# Reading a minibinder's interface with FliW

The starting design is a 78-residue helical minibinder that lays its first helix across strands and loops of the flagellar assembly factor FliW, from Myxococcota.

Target: MTMPLGIPGFVQAQEFFLLDHRPGSMFRWLQCVNLPELAFVVVDPLTAIPDYPVDLVRRSVNFLDLDPDEDMIVLAICTVPPAPEPPTLNLLAPIGIGLTSRRGAQVVLHETGFGPREEFLPPRP

Starting binder: SAKKRREDKKALTLADLYILALKRKAENGEIDEEVAEEYIKQAEDLLKKAENAENAEEYEDLIAEVKEAIEAIKKLLQ

Co-folded model of the target and the binder:
Amino acid sequence: MTMPLGIPGFVQAQEFFLLDHRPGSMFRWLQCVNLPELAFVVVDPLTAIPDYPVDLVRRSVNFLDLDPDEDMIVLAICTVPPAPEPPTLNLLAPIGIGLTSRRGAQVVLHETGFGPREEFLPPRP
Amino acid sequence: SAKKRREDKKALTLADLYILALKRKAENGEIDEEVAEEYIKQAEDLLKKAENAENAEEYEDLIAEVKEAIEAIKKLLQ
């Protein structure tokens, strides 16, 4: 997949793979093609927050010229900091990716009240 | 209770996340791959057993073991 604007802090990282971790896991790798050491743990934010504003993410990535009928996935970066700090989700700046075009971008959701380091919540039953 | 089930599921989810973090460090050469694989296999076996547990007592015992495995992985990741 292609991210024409890269990721903030890594503007040169424009091509990524989405790699599975293990069967049944909610976590995947967003692996940079050009920088083998650069990968992000990602999760669908809807698994933790059913009301996550995925429609706002879609509108926020309109500059990618996704097909109007194209399905989009939304990913949030999960950070595992050094102990004792808990893992966090970046719910402020999700990634929207068009499944057909394979174009995506990380975008900031202004005025939603979500932060970049939300404590990781378990999936809803 | 719903609260207890949520806390137990959090432990399973965290174990999965720490397994993933450990795999990454081993791939990057930051941790010995053979050592990492041992901890990963132990944690993955516990997750599989918890997913297949047939009663509450077995499940709770497995959750306790999962929490211990998480702490061991956290020490390895320091």

On that helix, Asp16 meets the target's His21, Arg22 and Ser25, while Leu17 and Leu20 rest on a largely hydrophobic patch around the target's Phe27. Binder Glu51, on the second helix, forms a salt bridge with target Arg22.

Every structure and binding outcome here is a computed estimate, not a measurement. Each design is compared with the working design, the best one so far.

## 1. L17W

Binder Leu17 sits against the target's Phe27, Cys78, Val80 and Pro87. Would L17W be a step backward?

Prediction: Yes, binding worsens. The binder has no reliable modelled placement, and the indole ring is probably too bulky for this hollow.

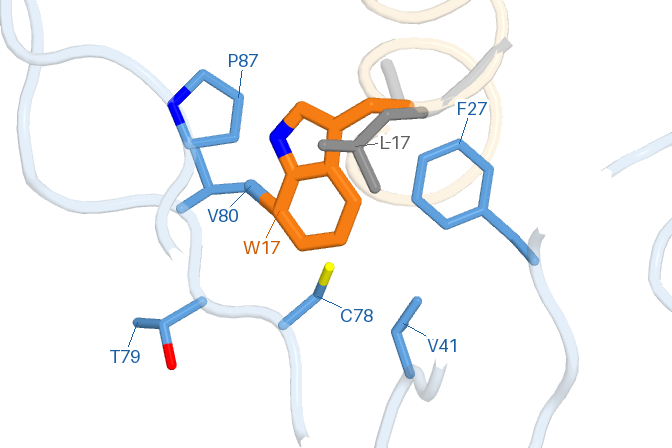
L17W beside target Phe27, Cys78, Val80 and Pro87, with the old side chain gray, the new one orange and target residues blue. Each close-up shows one of several predicted models, with close polar atoms joined by dashes; the discussion ignores those that don't recur across predictions.

## 2. D16H

Binder Asp16 hydrogen-bonds to target His21 and Ser25, pairs with Arg22 and touches Phe27. Is the D16H variant going to bind worse?

Prediction: Yes, worse. Its position on the target is uncertain. Histidine lacks the negative charge that likely anchors this polar cluster.

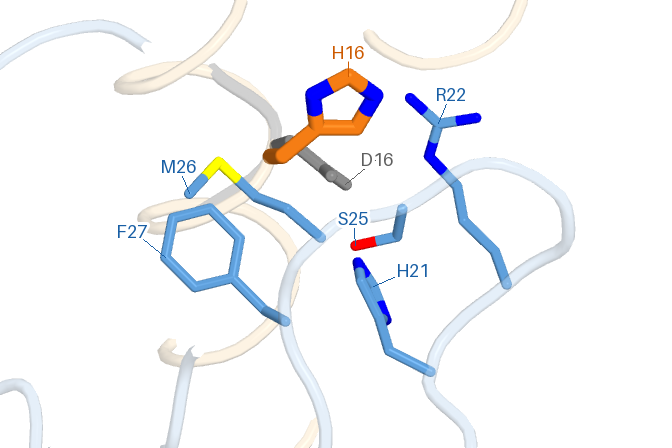
D16H overlaid on the earlier pose, near target His21, Arg22 and Ser25.

## 3. D16S

D16S puts a small hydroxyl side chain in place of the same aspartate. Where does it belong: stronger binder, weaker binder or no change?

Prediction: Weaker binder. No dependable pose emerges. Serine can hydrogen-bond, but it is short and neutral, suggesting that polarity alone is insufficient.

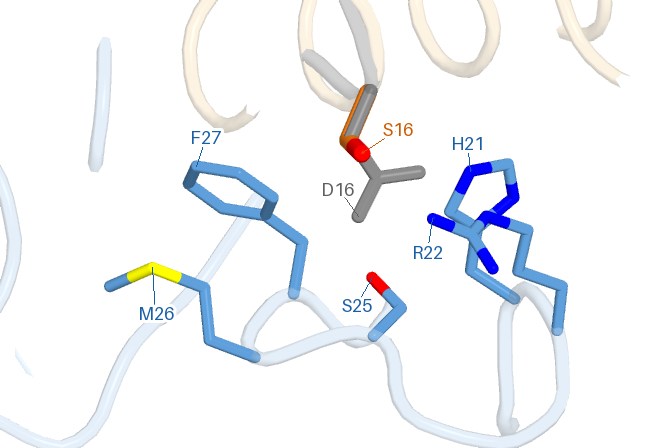
D16S overlaid on the earlier pose, near target His21, Arg22 and Ser25.

## 4. L20Y

Binder Leu20 contacts the target's His21, Phe27, Trp29 and Val41. Does L20Y damage binding?

Prediction: It does; binding suffers. The modelled complex is unreliable, perhaps because tyrosine finds too little room among the target's rings.

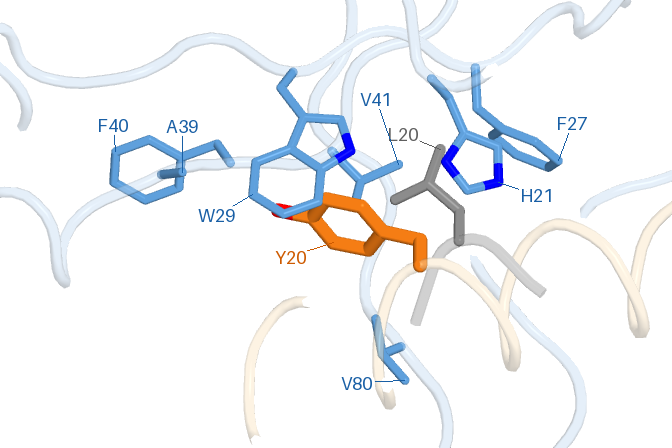
L20Y among target His21, Phe27, Trp29 and Val41.

## 5. Q78R

The binder's last residue, Gln78, only grazes target Ala83. Were the binder to carry Q78R, how would it fare?

Prediction: Likely on par with the working design, which is kept. Arginine also just brushes Ala83, and its charge seems to find no partner.

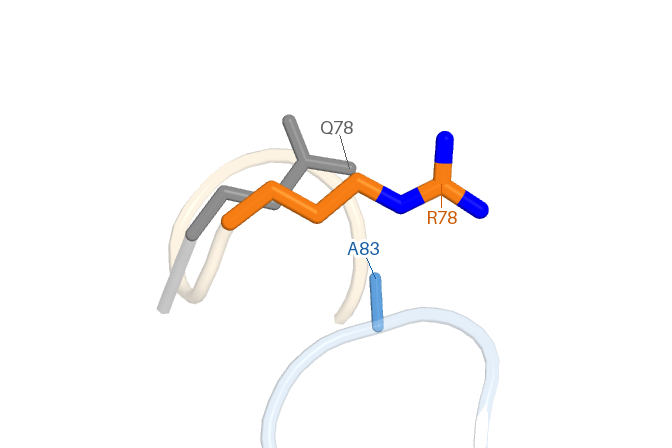
Q78R beside target Ala83.

## 6. A15L and L20A

Binder Ala15 has no lasting contact with the target, whereas Leu20 lies against target His21, Phe27, Trp29 and Val41. Would A15L with L20A be a step backward?

Prediction: No, a large step forward, and this becomes the working design. Leu15 stays off the interface. Ala20 touches His21 and Val41 and makes a backbone hydrogen bond with Trp29. Binder residues 10, 13 and 14 gain target Leu121, while contacts with Pro122 and Pro123 are lost. A smaller residue 20 may let the helix settle closer, though neither mutation is tested alone.

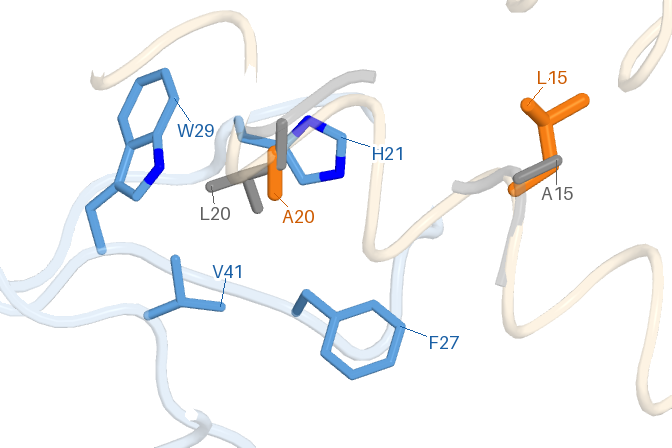
L20A and A15L, with target His21, Phe27, Trp29 and Val41.

## 7. D16Q

Binder Asp16 still engages target His21, Arg22, Ser25 and Phe27. Is the D16Q variant going to bind worse?

Prediction: Yes, much worse, with no trustworthy placement. Glutamine is longer and uncharged, so it presumably cannot reproduce the carboxylate's network.

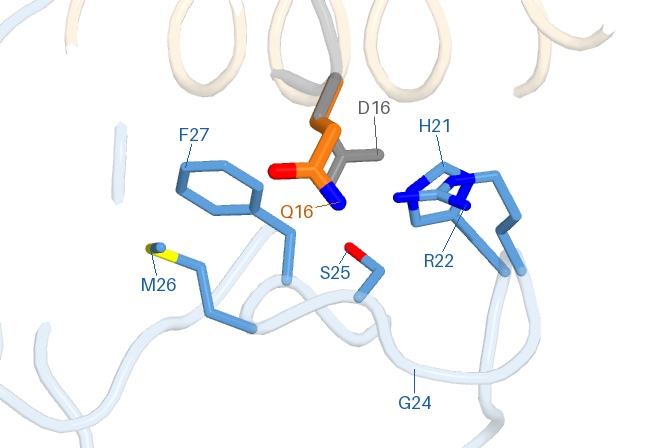
D16Q overlaid on the earlier pose, near target His21, Arg22 and Ser25.

## 8. E7Q and L77M

Binder Glu7 skims target Arg124, and Leu77, on the third helix, skims target Val80. Does E7Q with L77M give a stronger binder, a weaker one or no change?

Prediction: A much weaker binder, without a dependable pose. Such marginal contacts do not explain a loss this large.

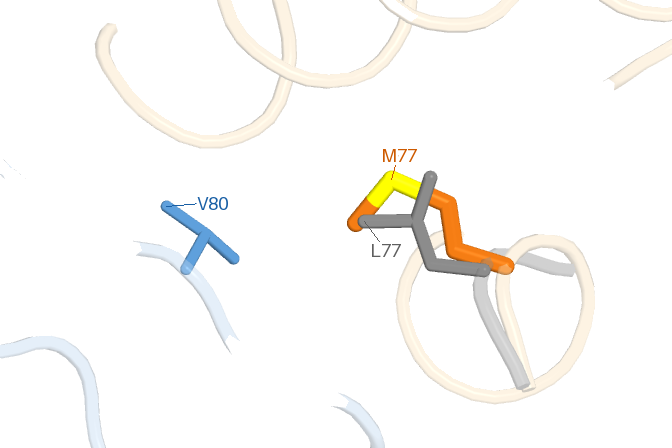
L77M overlaid on the earlier pose, beside target Val80.

## 9. K10V, L17M, A20F and L47D

Binder Lys10 contacts target Leu121 and the Pro122 backbone. Leu17 occupies the hydrophobic hollow, Ala20 lies by target His21, Trp29 and Val41, and Leu47 touches target Arg22. Do K10V, L17M, A20F and L47D together damage binding?

Prediction: They do; binding suffers badly. The binder's placement becomes uncertain. Crowding by Phe20 would fit the tyrosine result, but any of the four could contribute.

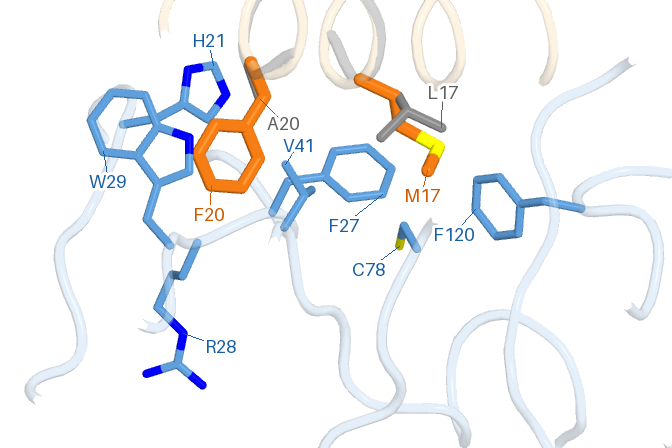
L17M and A20F overlaid on the earlier pose, with target His21, Phe27, Trp29, Val41 and Cys78.

## 10. E27F

Binder Glu27, toward the end of the first helix, makes no consistent target contact. With E27F, how would the binder fare?

Prediction: Likely better than the working design, which it replaces. The new ring rests on target Pro36. Aromatic rings stack well against proline, so this may extend the interface's nonpolar edge.

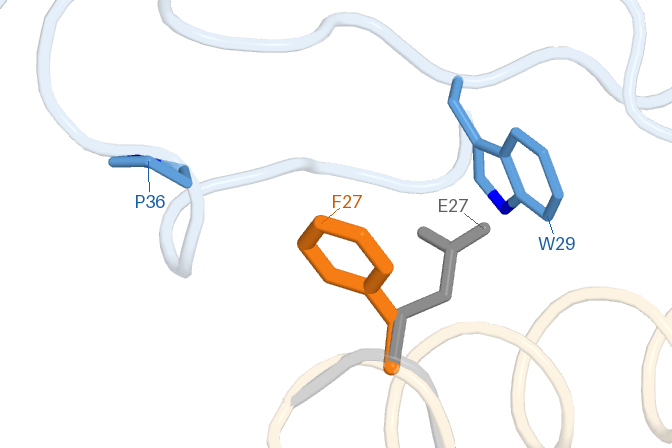
E27F near target Trp29 and Pro36.

## 11. A20L, K23W, R24Y and N28H

Binder Ala20 and Lys23 both contact target His21 and Trp29. Arg24 touches target Trp29 and Ala39 and hydrogen-bonds to Gln31 and the Pro36 backbone, while Asn28 meets target Glu37. Would A20L, K23W, R24Y and N28H be a step backward?

Prediction: Yes, binding worsens sharply, and no reliable pose remains. Added bulk and lost hydrogen bonds are both plausible causes, and they cannot be separated here.

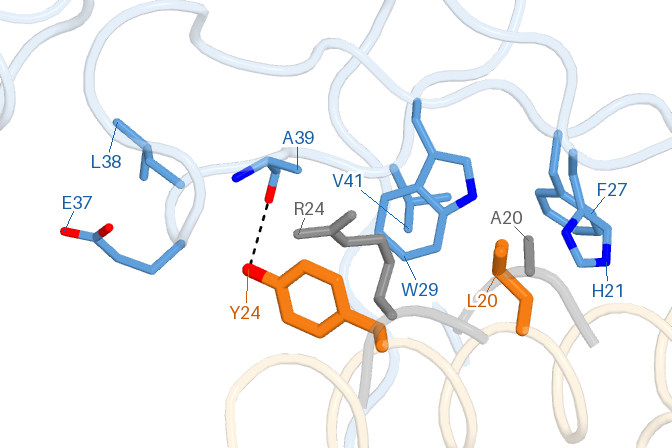
R24Y and A20L, with target His21, Trp29, Glu37, Ala39 and Val41.

## 12. L14R, D16W, I19T and K23W

Binder Leu14 touches target Pro87, Asp16 holds the polar cluster, and Ile19 and Lys23 both contact target His21. Is a variant with L14R, D16W, I19T and K23W going to bind worse?

Prediction: Yes, far worse. Where it sits is unresolved. Losing Asp16 is a likely contributor, given the single mutations there, although His21's other partners change too.

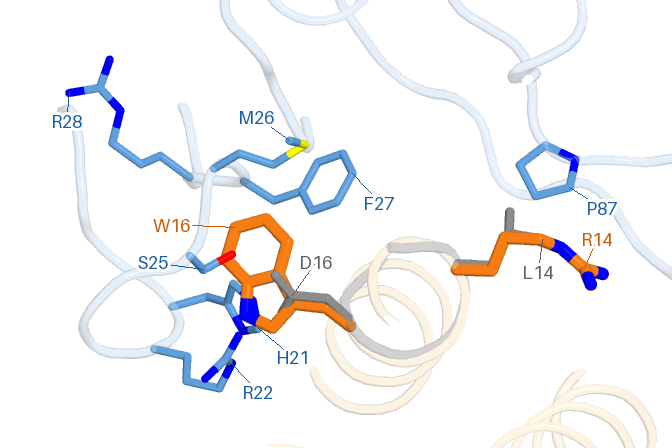
D16W and L14R overlaid on the earlier pose, with target His21, Arg22, Ser25 and Pro87.

## 13. L17V and F27E

Binder Leu17 contacts target Phe27, Cys78, Val80 and Pro87, and the binder's own Phe27 touches target Pro36. Which bin suits L17V with F27E: stronger, weaker or unchanged?

Prediction: Much weaker. Val17 keeps target Phe27 and Pro87 and touches Phe120, but loses Cys78 and Val80. Binder Glu27 lets go of Pro36. Valine probably underfills the hollow, and F27E undoes an earlier gain.

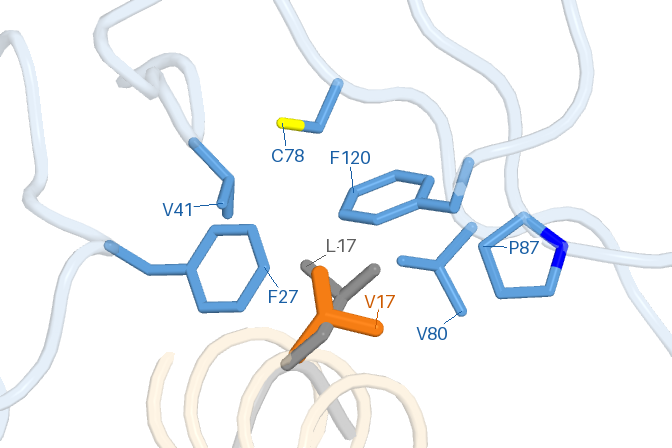
L17V among target Phe27, Cys78, Val80, Pro87 and Phe120.

## 14. R24F

Binder Arg24 lies on target Trp29 and Ala39, hydrogen-bonding to Gln31 and the Pro36 backbone. Does R24F damage binding?

Prediction: It does; binding suffers. Phe24 touches Glu37 and Ala39 but loses Trp29 and both hydrogen bonds. Binder Phe27 and Gln78 also lose their contacts, although Lys10 gains a salt bridge with target Glu119. The rigid ring seems to fit poorly beside Trp29.

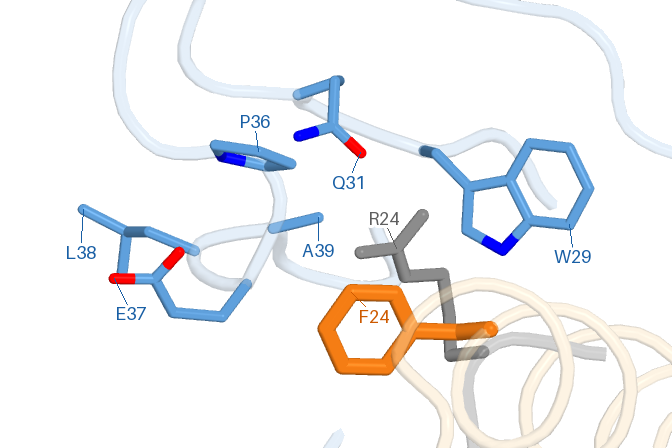
R24F near target Trp29, Gln31, Pro36, Glu37 and Ala39.

## 15. K10E, R24L, A56E and Y59K

Binder Lys10 now touches target Pro122, and Arg24 has the contacts just described. Ala56 and Tyr59, on the third helix, make no lasting target contact. Were the binder to carry K10E, R24L, A56E and Y59K, how would it fare?

Prediction: Likely better, and all four enter the working design. Leu24 rests on target Trp29, Ala39 and Phe40, and Glu10 touches Leu121. Residues 56 and 59 remain off the interface, and binder Phe27 loses its firm contact with Pro36. Leucine's nonpolar fit may outweigh arginine's hydrogen bonds, but the gain belongs to the set.

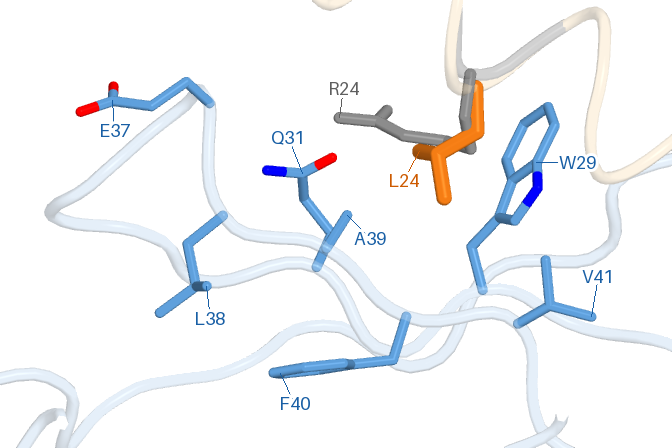
R24L near target Trp29, Ala39 and Phe40.

## 16. D16S and L17V

Binder Asp16 bonds to target His21, Arg22 and Ser25, and Leu17 contacts target Phe27, Cys78, Val80, Pro87 and Phe120. Would D16S with L17V be a step backward?

Prediction: Yes, a large one. No convincing placement is found. Shortening both side chains likely weakens the polar and hydrophobic anchors at once.

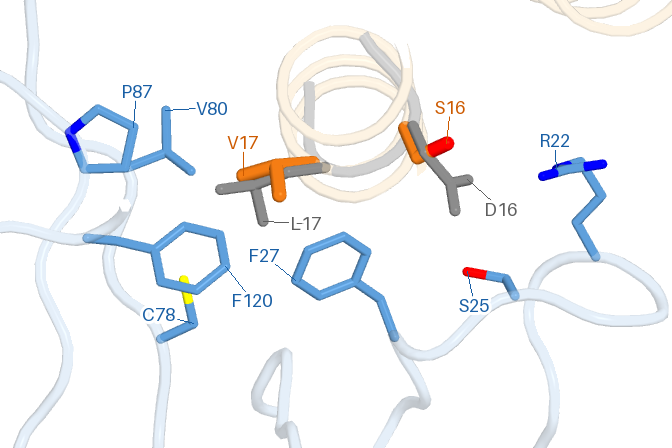
L17V and D16S overlaid on the earlier pose, with target Arg22, Ser25, Phe27, Cys78 and Val80.

## 17. L24W

Binder Leu24 lies against target Trp29, Ala39 and Phe40. Is the L24W variant going to bind worse?

Prediction: Yes, worse. Trp24 touches Gln31, Glu37, Leu38 and Ala39 but leaves Trp29 and Phe40, and binder Ala20 loses target Val41. Like phenylalanine, it appears unable to settle where leucine fits.

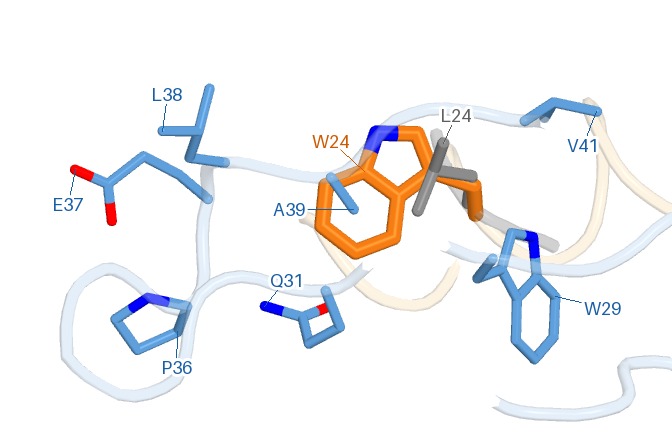
L24W near target Trp29, Gln31, Glu37, Leu38 and Ala39.

## 18. A20N

Binder Ala20 touches target His21 and Val41 and makes a backbone hydrogen bond with Trp29. Does A20N give a stronger binder, a weaker one or no change?

Prediction: A far weaker binder, whose pose is uncertain. Asparagine probably pushes a larger, polar group into a tight, mostly nonpolar space.

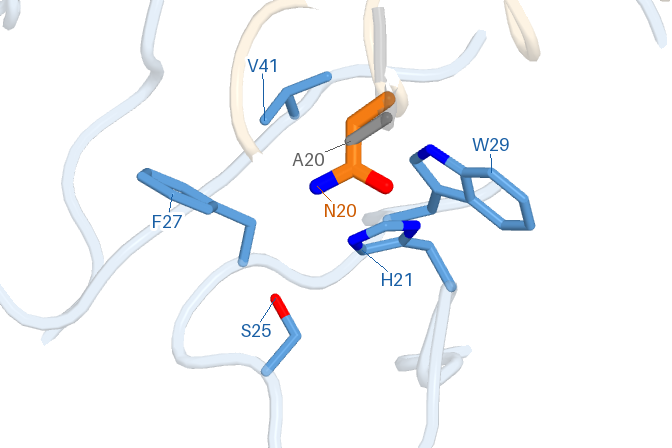
A20N overlaid on the earlier pose, near target His21, Phe27, Trp29 and Val41.

## 19. F27L, E44K, L47D and E51S

Binder Phe27 grazes target Gln31 and Pro36. On the second helix, Glu44 and Leu47 touch target Arg22, and Glu51 forms a salt bridge with it. Do F27L, E44K, L47D and E51S damage binding?

Prediction: They do; binding suffers greatly. Leu27 reaches target Trp29 and Asp47 pairs with Arg22, but Ser51 loses its contact and Lys44 brings positive charge close to that arginine. The first helix's contacts shift too, with Ala20 leaving target Val41 and Lys23 losing a hydrogen bond to target His21. Repulsion may contribute, though no mutation is isolated.

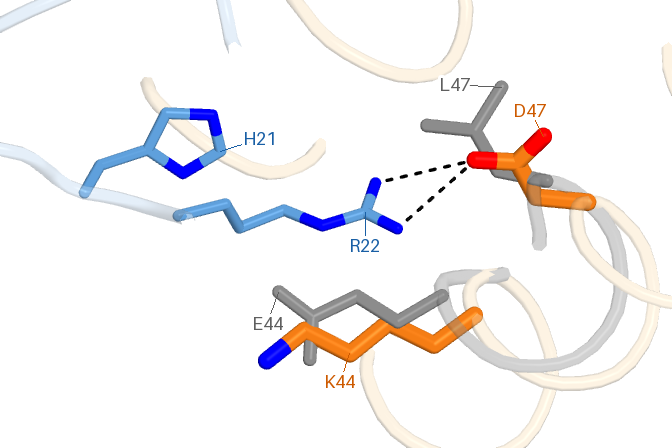
E44K and L47D, with target His21 and Arg22.

## The best design and what FliW asks of a binder

Design 15 is the best overall. It carries K10E, A15L, L20A, R24L, E27F, A56E and Y59K, has a confidently modelled interface, and is predicted to bind far better than the start.

Final binder: SAKKRREDKEALTLLDLYIAALKLKAFNGEIDEEVAEEYIKQAEDLLKKAENAENEEEKEDLIAEVKEAIEAIKKLLQ

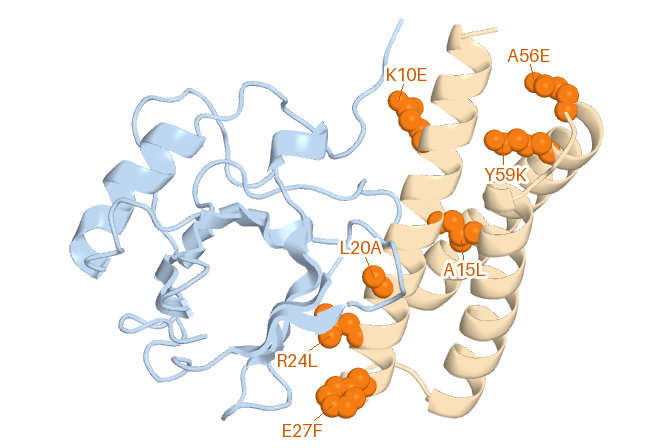
The final complex, with the target pale blue, the binder pale orange and the side chains that differ from the start as orange spheres.

The predictions favor a helix with two adjacent anchors. Aspartate at binder position 16 serves the target's His21, Arg22 and Ser25, and every replacement tried fares worse. Leucine at 17 fills the hollow lined by target Phe27, Cys78, Val80, Pro87 and Phe120.

Further along the binder, they favor tiny alanine at 20 and medium-sized leucine at 24, both beside target Trp29, although each arrives with other mutations. Phenylalanine at 27 is preferred to glutamate, even though its Pro36 contact later fades. Binder Thr13, Tyr18, Ile19 and Lys23 add supporting contacts, while Glu44, Leu47 and Glu51 surround target Arg22.

The predictions argue against removing the charge at binder position 16, putting large rings at 17, 20 or 24, or placing a polar amide at 20. More tentatively, they disfavor a shorter side chain at 17 and positive charge beside target Arg22.